# Substitutions in a minibinder against a Rhizoctonia solani I9 domain protein

The target is an inhibitor I9 domain-containing protein from the fungus Rhizoctonia solani. The site combines a face of strands with the surrounding loops, and the binder is a helical protein of 94 residues.

Target sequence: MSESSTVPILRSPENTIPNQYLVMLKDHGDLASHLAWLQQRDSTLDGEPPKCKVIHQFEQVYKGYAAVLTKPVLEDLTKRDDVESIAEDSRPSW

Starting binder: QKKKLKKYAKRLIKILKKPKKDDDNDPEEKKIIDKIIDKVEDGLDNEEKLVKTLKKVVKDLIKLIKKYSKKGKDYSLLYYIIIPLIKLLIILDQ

Co-folded model of the target and the binder:
Amino acid sequence: MSESSTVPILRSPENTIPNQYLVMLKDHGDLASHLAWLQQRDSTLDGEPPKCKVIHQFEQVYKGYAAVLTKPVLEDLTKRDDVESIAEDSRPSW
Amino acid sequence: QKKKLKKYAKRLIKILKKPKKDDDNDPEEKKIIDKIIDKVEDGLDNEEKLVKTLKKVVKDLIKLIKKYSKKGKDYSLLYYIIIPLIKLLIILDQ
């Protein structure tokens, strides 16, 4: 039985943008495949229209994206092998 | 947007230069931080290079966050610094 490692969600102490996150993938992760999984995971919840929305994708600096995410999808993201880090999106006060 | 990036870069330097008087001064960690400061200071004189420099700084900050995570150190401040930097670079990358 191997120890499961979950990715911590960095919580901003202030100026958090509700339900919006920055997700960074590991070097071995494939952004296109990851986002396809995200869309499929979102569409199987409750039979409702998709509620997650990818706002920006970036690959030049690091593989990742900014997105509006629901709690069930976010929880699953913390368990994925291809996720390096997750952070609450925020507006800096400074 | 480049004016905002320069203001952010100056703030990043101030945050990274803040003294920490404690027993866990890791020389490898200090070397990474000093390298980041040197890169950003060099880039402040040239706005064209500042964007390229800060893209590399994001990678260095992620490495530092990973190092803190492995040691169980609190990396919340580093994440708080990196989020607005990533957002500004995404805007400039578009």

All structures and outcomes here are computed, and none has experimental support. Each variant is built on the best design so far, called the reference, and compared with it.

## 1. K59Y, I62V and D93R

The binder changes K to Y at position 59, I to V at 62 and D to R at 93, and is predicted to bind more weakly than the starting design. Originally, K59 and I62 on helix 3 rest on the target's V61 and its M24 and Y62, respectively, while D93 on helix 4 hydrogen-bonds to the target's Q60. The variant cannot be placed reliably, and no single substitution can be blamed. The starting design remains the reference.

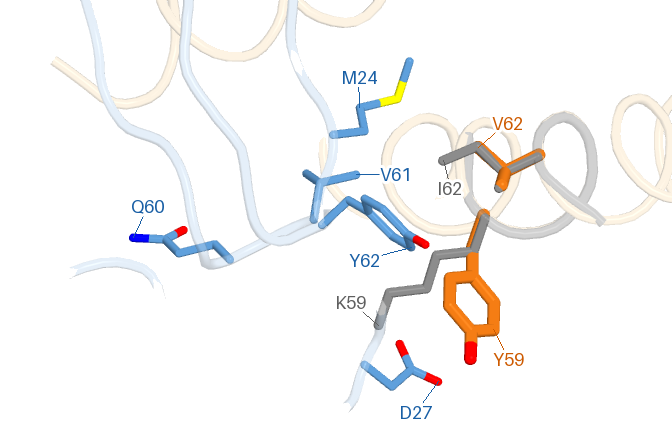
K59Y and I62V laid onto the earlier pose near target M24, V61 and Y62, with old side chains gray, new ones orange and target residues blue. In every panel, a dashed line is a polar contact in that particular model; the text counts only contacts that most of the models share.

## 2. P84I

Changing P to I at position 84 is predicted to enhance affinity. This helix 4 residue trades the target's P92 for W94. Elsewhere, binder Y75 gains a hydrogen bond to the target's R11 backbone, while binder D93 loses its bond to Q60. Proline lacks the amide hydrogen a helix needs, so its removal may help as much as the new packing. The substitution is kept.

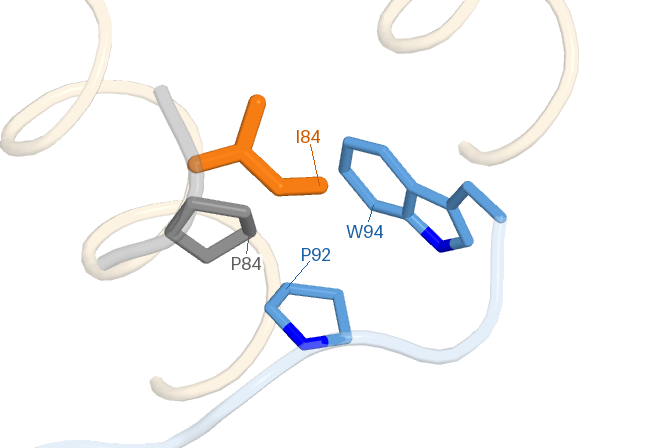
P84I beside target P92 and W94.

## 3. K87L

With K to L at position 87, the target is modelled as engaged far worse than by the reference. From helix 4, the lysine forms a salt bridge with the target's D89, hydrogen-bonds to its S90 backbone and touches P92. Leucine can supply neither polar interaction, which probably explains why no dependable pose emerges. K87 stays.

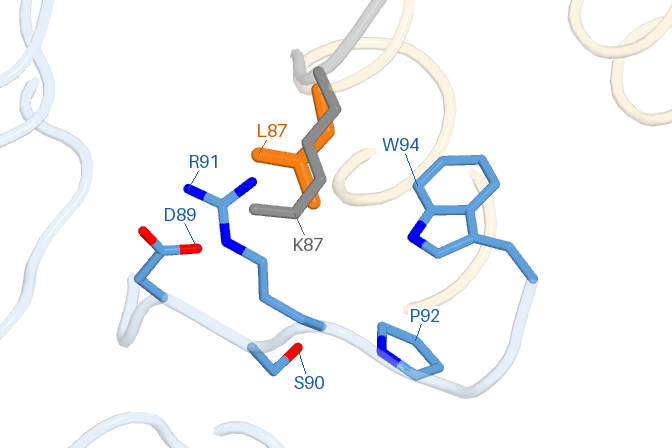
K87L near target D89, S90 and P92.

## 4. K55R

Against the reference, K to R at position 55 ranks higher for predicted binding. On helix 3, the lysine simply leans on the target's V61. Arginine keeps that contact and hydrogen-bonds to the backbone of Q60 and V61, plausibly because its broad guanidinium group suits exposed loop carbonyls. R55 is carried forward.

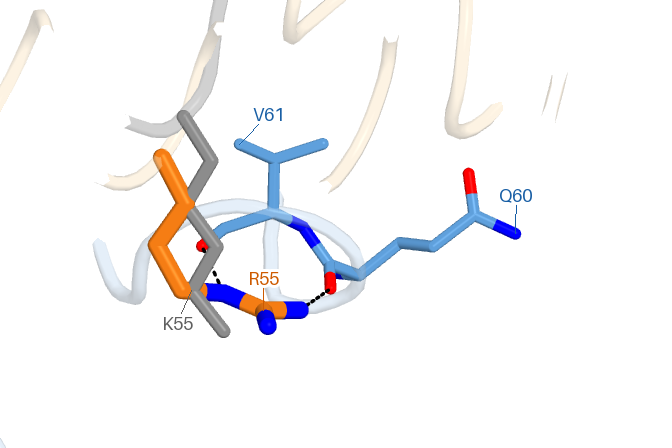
K55R with target Q60 and V61.

## 5. L89Y

The variant with L to Y at position 89 is expected to bind more weakly. The leucine, on helix 4, lies against the target's F58 and V61. Tyrosine keeps V61 but exchanges F58 for Y62, suggesting that a rigid ring fits this spot less well than a branched aliphatic chain. L89 stays.

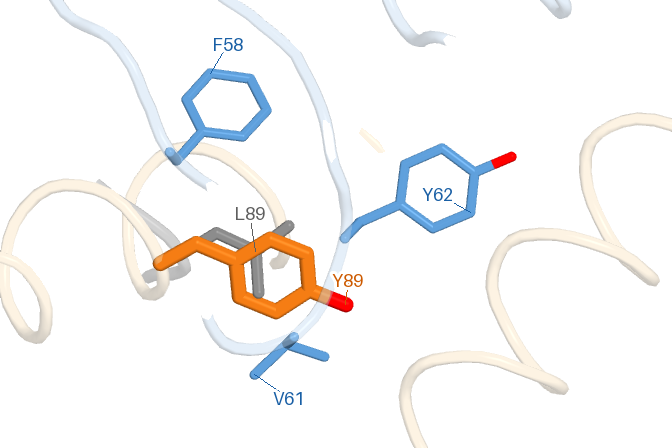
L89Y among target F58, V61 and Y62.

## 6. I15A, S69Q and I82F

Together, I to A at position 15, S to Q at 69 and I to F at 82 are predicted to raise affinity. Position 15, on helix 1, has no steady target contact either way. On helix 3, S69 only grazes the target's P8, whereas the longer glutamine hydrogen-bonds to the I9 and R11 backbone. On helix 4, phenylalanine reaches the target's M24 and A87, where I82 has no lasting partner. Either gain could matter, but neither is tested alone. All three substitutions enter the reference.

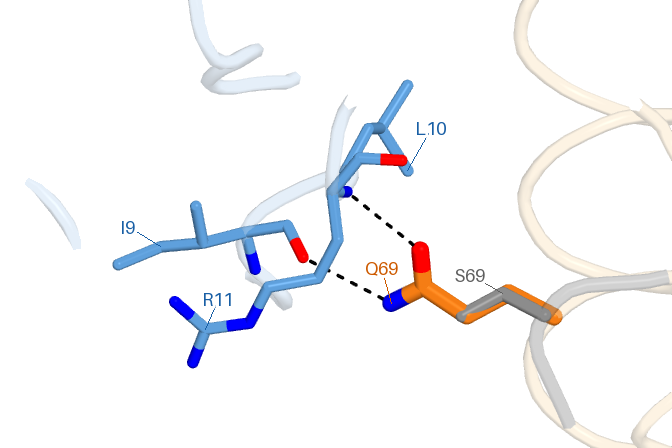
S69Q beside target I9, L10 and R11, with the old binder laid onto the new pose.

## 7. L88M

With L to M at position 88, modelled engagement is worse than the reference's. Neither side chain at this helix 4 position holds a target contact. Binder R55 gains a salt bridge to the target's D27, but binder D93 loses hold of Q60. The effect looks indirect, perhaps a shift in the binder's own packing. L88 stays.

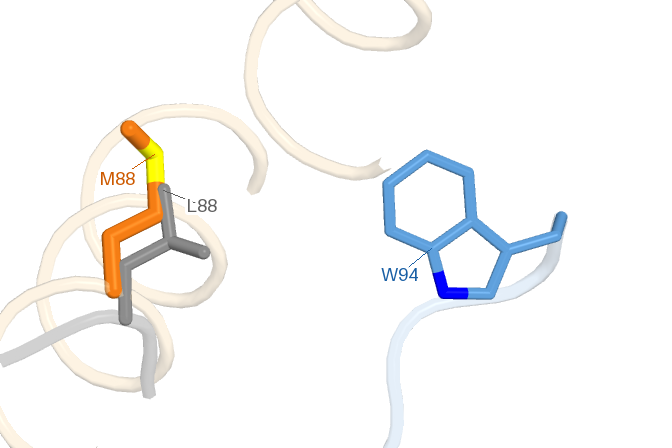
L88M with target W94.

## 8. I65S

Changing I to S at position 65 leaves predicted binding about level with the reference. Both side chains touch the target's L10 from helix 3. Binder Q69 and Y79 lose hydrogen bonds to the backbone of the target's R11 and L10, respectively, while Q69 and Y75 gain packing on L10, which may compensate. I65 is retained.

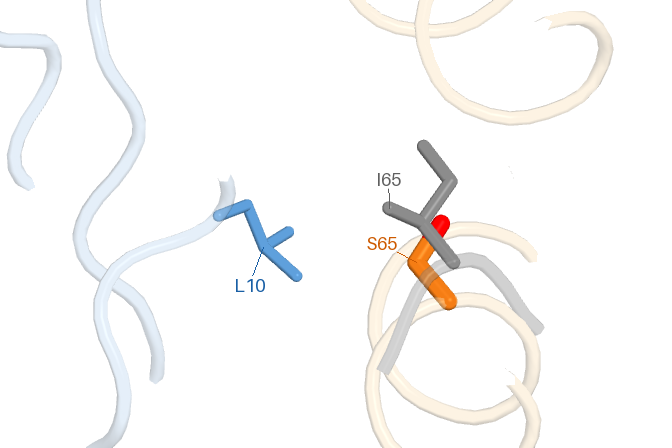
I65S against target L10.

## 9. I33A and G43A

The variant with I to A at position 33 and G to A at 43 is predicted to bind more strongly. Both lie on helix 2, without steady target contacts before or after. Elsewhere, binder R55 and I86 pick up packing on the target's V61 and M24, respectively. Alanine favors a helix more than glycine does, so a steadier scaffold is plausible, but the contacts leave the cause open. Both substitutions are kept.

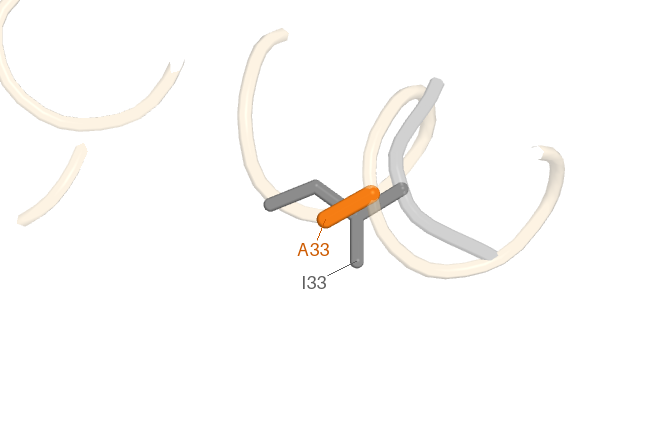
I33A, with no target residue close enough to be drawn.

## 10. Y79V, L89F and I90W

On helix 4, Y to V at position 79, L to F at 89 and I to W at 90 are predicted to reduce affinity sharply. Y79 lies along the target's L10 to P13 and hydrogen-bonds to the L10 and E88 backbone; valine keeps only packing on L10. Position 89 still touches the target's V61. At 90, tryptophan gives up the target's F58, reaches its I55 and A66, and adds a hydrogen bond to H56. Losing the tyrosine is a likely cost, though the three are not separated. None is kept.

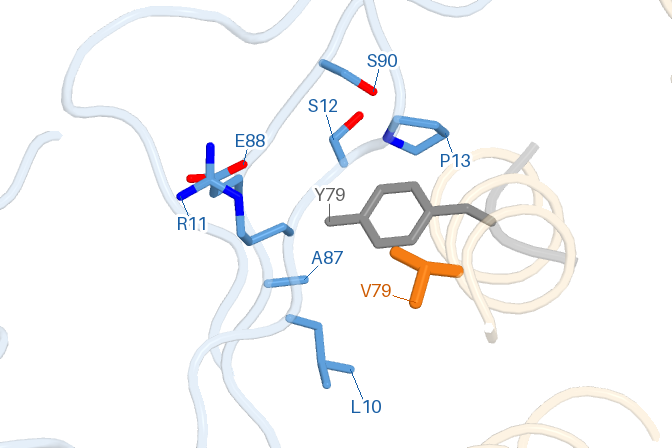
Y79V beside target L10, R11, S12, P13 and E88.

## 11. I62M

With I to M at position 62, the target is modelled as engaged about as well as by the reference. Isoleucine contacts the target's M24 and E84, and the longer methionine adds Y62 and S85. However, binder K66 loses its salt bridge and backbone hydrogen bond to E84, possibly cancelling the gain. I62 stays.

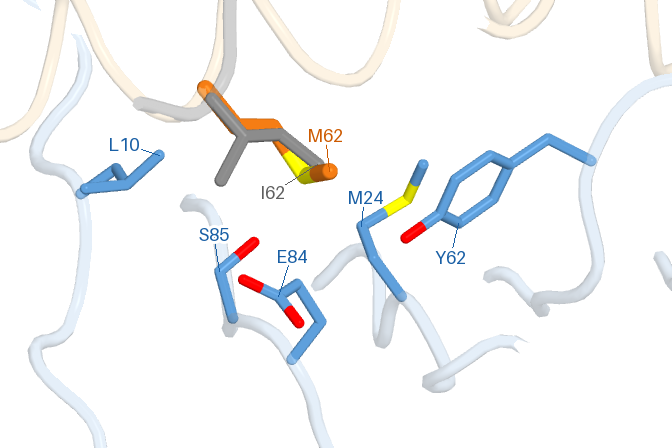
I62M among target M24, Y62, E84 and S85.

## 12. I62M and K87R

Pairing I to M at position 62 with K to R at 87 ranks about equally for predicted binding. Methionine covers the target's M24, Y62 and S85, and binder K66 again loses E84. Arginine preserves the salt bridge to the target's D89. Given the leucine result, positive charge seems to be what position 87 needs. The reference is unchanged.

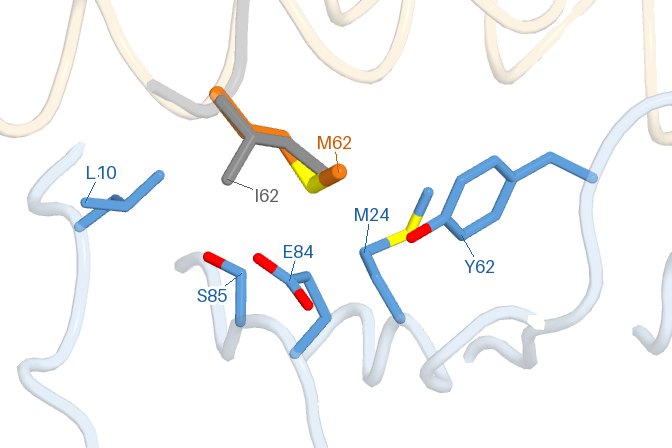
I62M in the paired variant, near target M24, Y62 and S85.

## 13. V51K and Y75S

The variant with V to K at position 51 and Y to S at 75 is expected to bind more weakly. On helix 3, V51 only brushes the target's Q60 and V61, while lysine hydrogen-bonds to the first and rests on the second. In the loop before helix 4, Y75 bonds to the target's R11 backbone and covers P13; serine merely skims P13. Binder K66 also loses its E84 salt bridge. The losses may outweigh the lysine's gain, and neither substitution is kept.

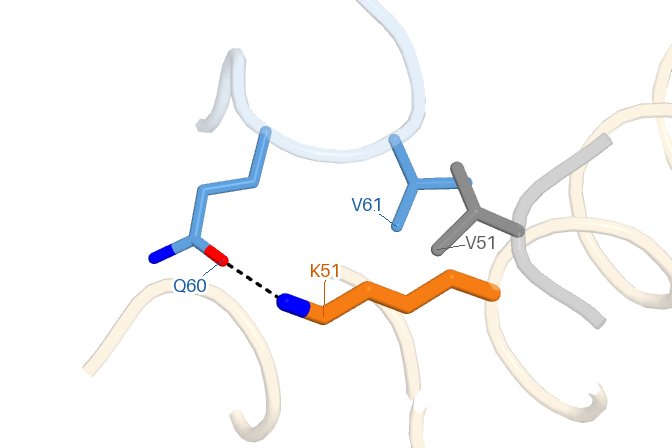
V51K with target Q60 and V61.

## 14. P19L and D42K

Changing P to L at position 19 and D to K at 42 is predicted to be roughly neutral for affinity. These positions, in a loop and on helix 2, make no steady target contact in either form, which fits the result. The reference stands.

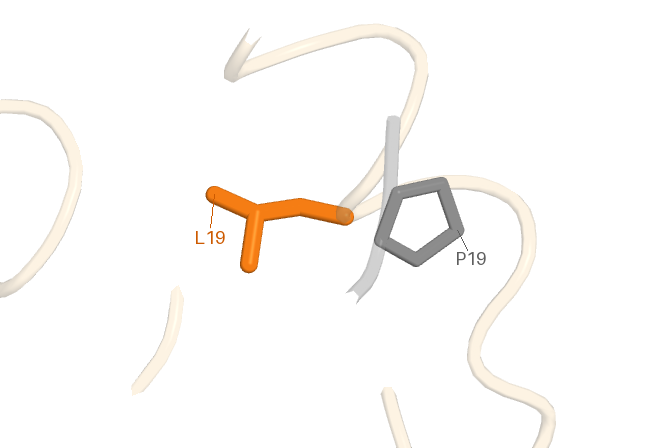
P19L, with no target residue near enough to be drawn.

## 15. D42K and I62M

With D to K at position 42 and I to M at 62, modelled engagement about matches the reference. Position 42 stays clear of the target, and methionine again adds the target's Y62 and S85 to M24 and E84. No loss at binder K66 appears this time, so the extra packing may simply be worth little. Neither is kept.

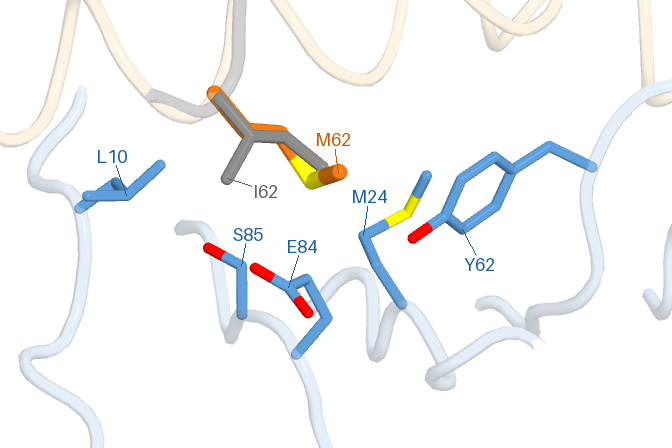
I62M in this combination, near target M24, Y62, E84 and S85.

## 16. S76T, Y80L and I84Q

On helix 4, S to T at position 76, Y to L at 80 and I to Q at 84 rank about level for predicted binding. Threonine firms up serine's faint contact with the target's P13, while leucine abandons tyrosine's packing on P92 and just grazes S93. I84 by now hardly touches the target's P92, and glutamine settles on W94. Tolerance of glutamine suggests that the earlier gain owed more to removing proline than to hydrophobicity. None is adopted.

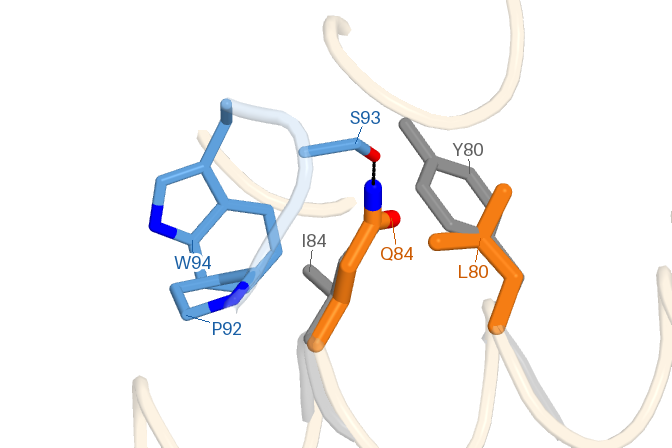
Y80L and I84Q near target P92, S93 and W94.

## The final design and what the target wants

The best design is variant 9, which carries I15A, I33A, G43A, K55R, S69Q, I82F and P84I. Its predicted binding is far better than the starting design's, and its interface is modelled with confidence.

Final binder: QKKKLKKYAKRLIKALKKPKKDDDNDPEEKKIADKIIDKVEDALDNEEKLVKTLRKVVKDLIKLIKKYQKKGKDYSLLYYIFIILIKLLIILDQ

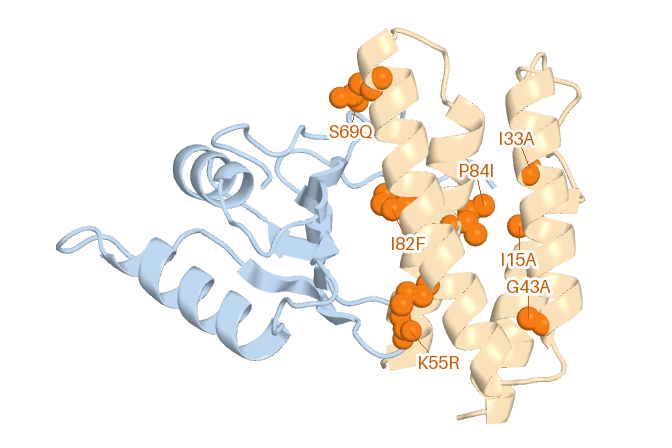
The final complex, with the target pale blue, the binder pale orange and side chains that differ from the start as orange spheres.

The predictions favor a hydrophobic center presented by helices 3 and 4. Binder I62, F82 and I86 gather on the target's M24, I86 and I90 meet its F58, and L89 covers its V61. Methionine is tolerated at binder position 62, without benefit.

Around that center, they favor polar side chains that reach the target's loop backbone: arginine at 55 for V61, glutamine at 69 for I9 and R11, and tyrosines at 75 and 79 along L10 to P13. The support for 69, 75 and 79 comes from combined substitutions. Position 87 appears to need lysine or arginine opposite the target's D89, while binder K66 pairs with the target's E84 and binder D93 holds its Q60.

The predictions argue against proline at 84, leucine at 87, tyrosine at 89 and methionine at 88, and more tentatively against shrinking the tyrosines at 75 and 79.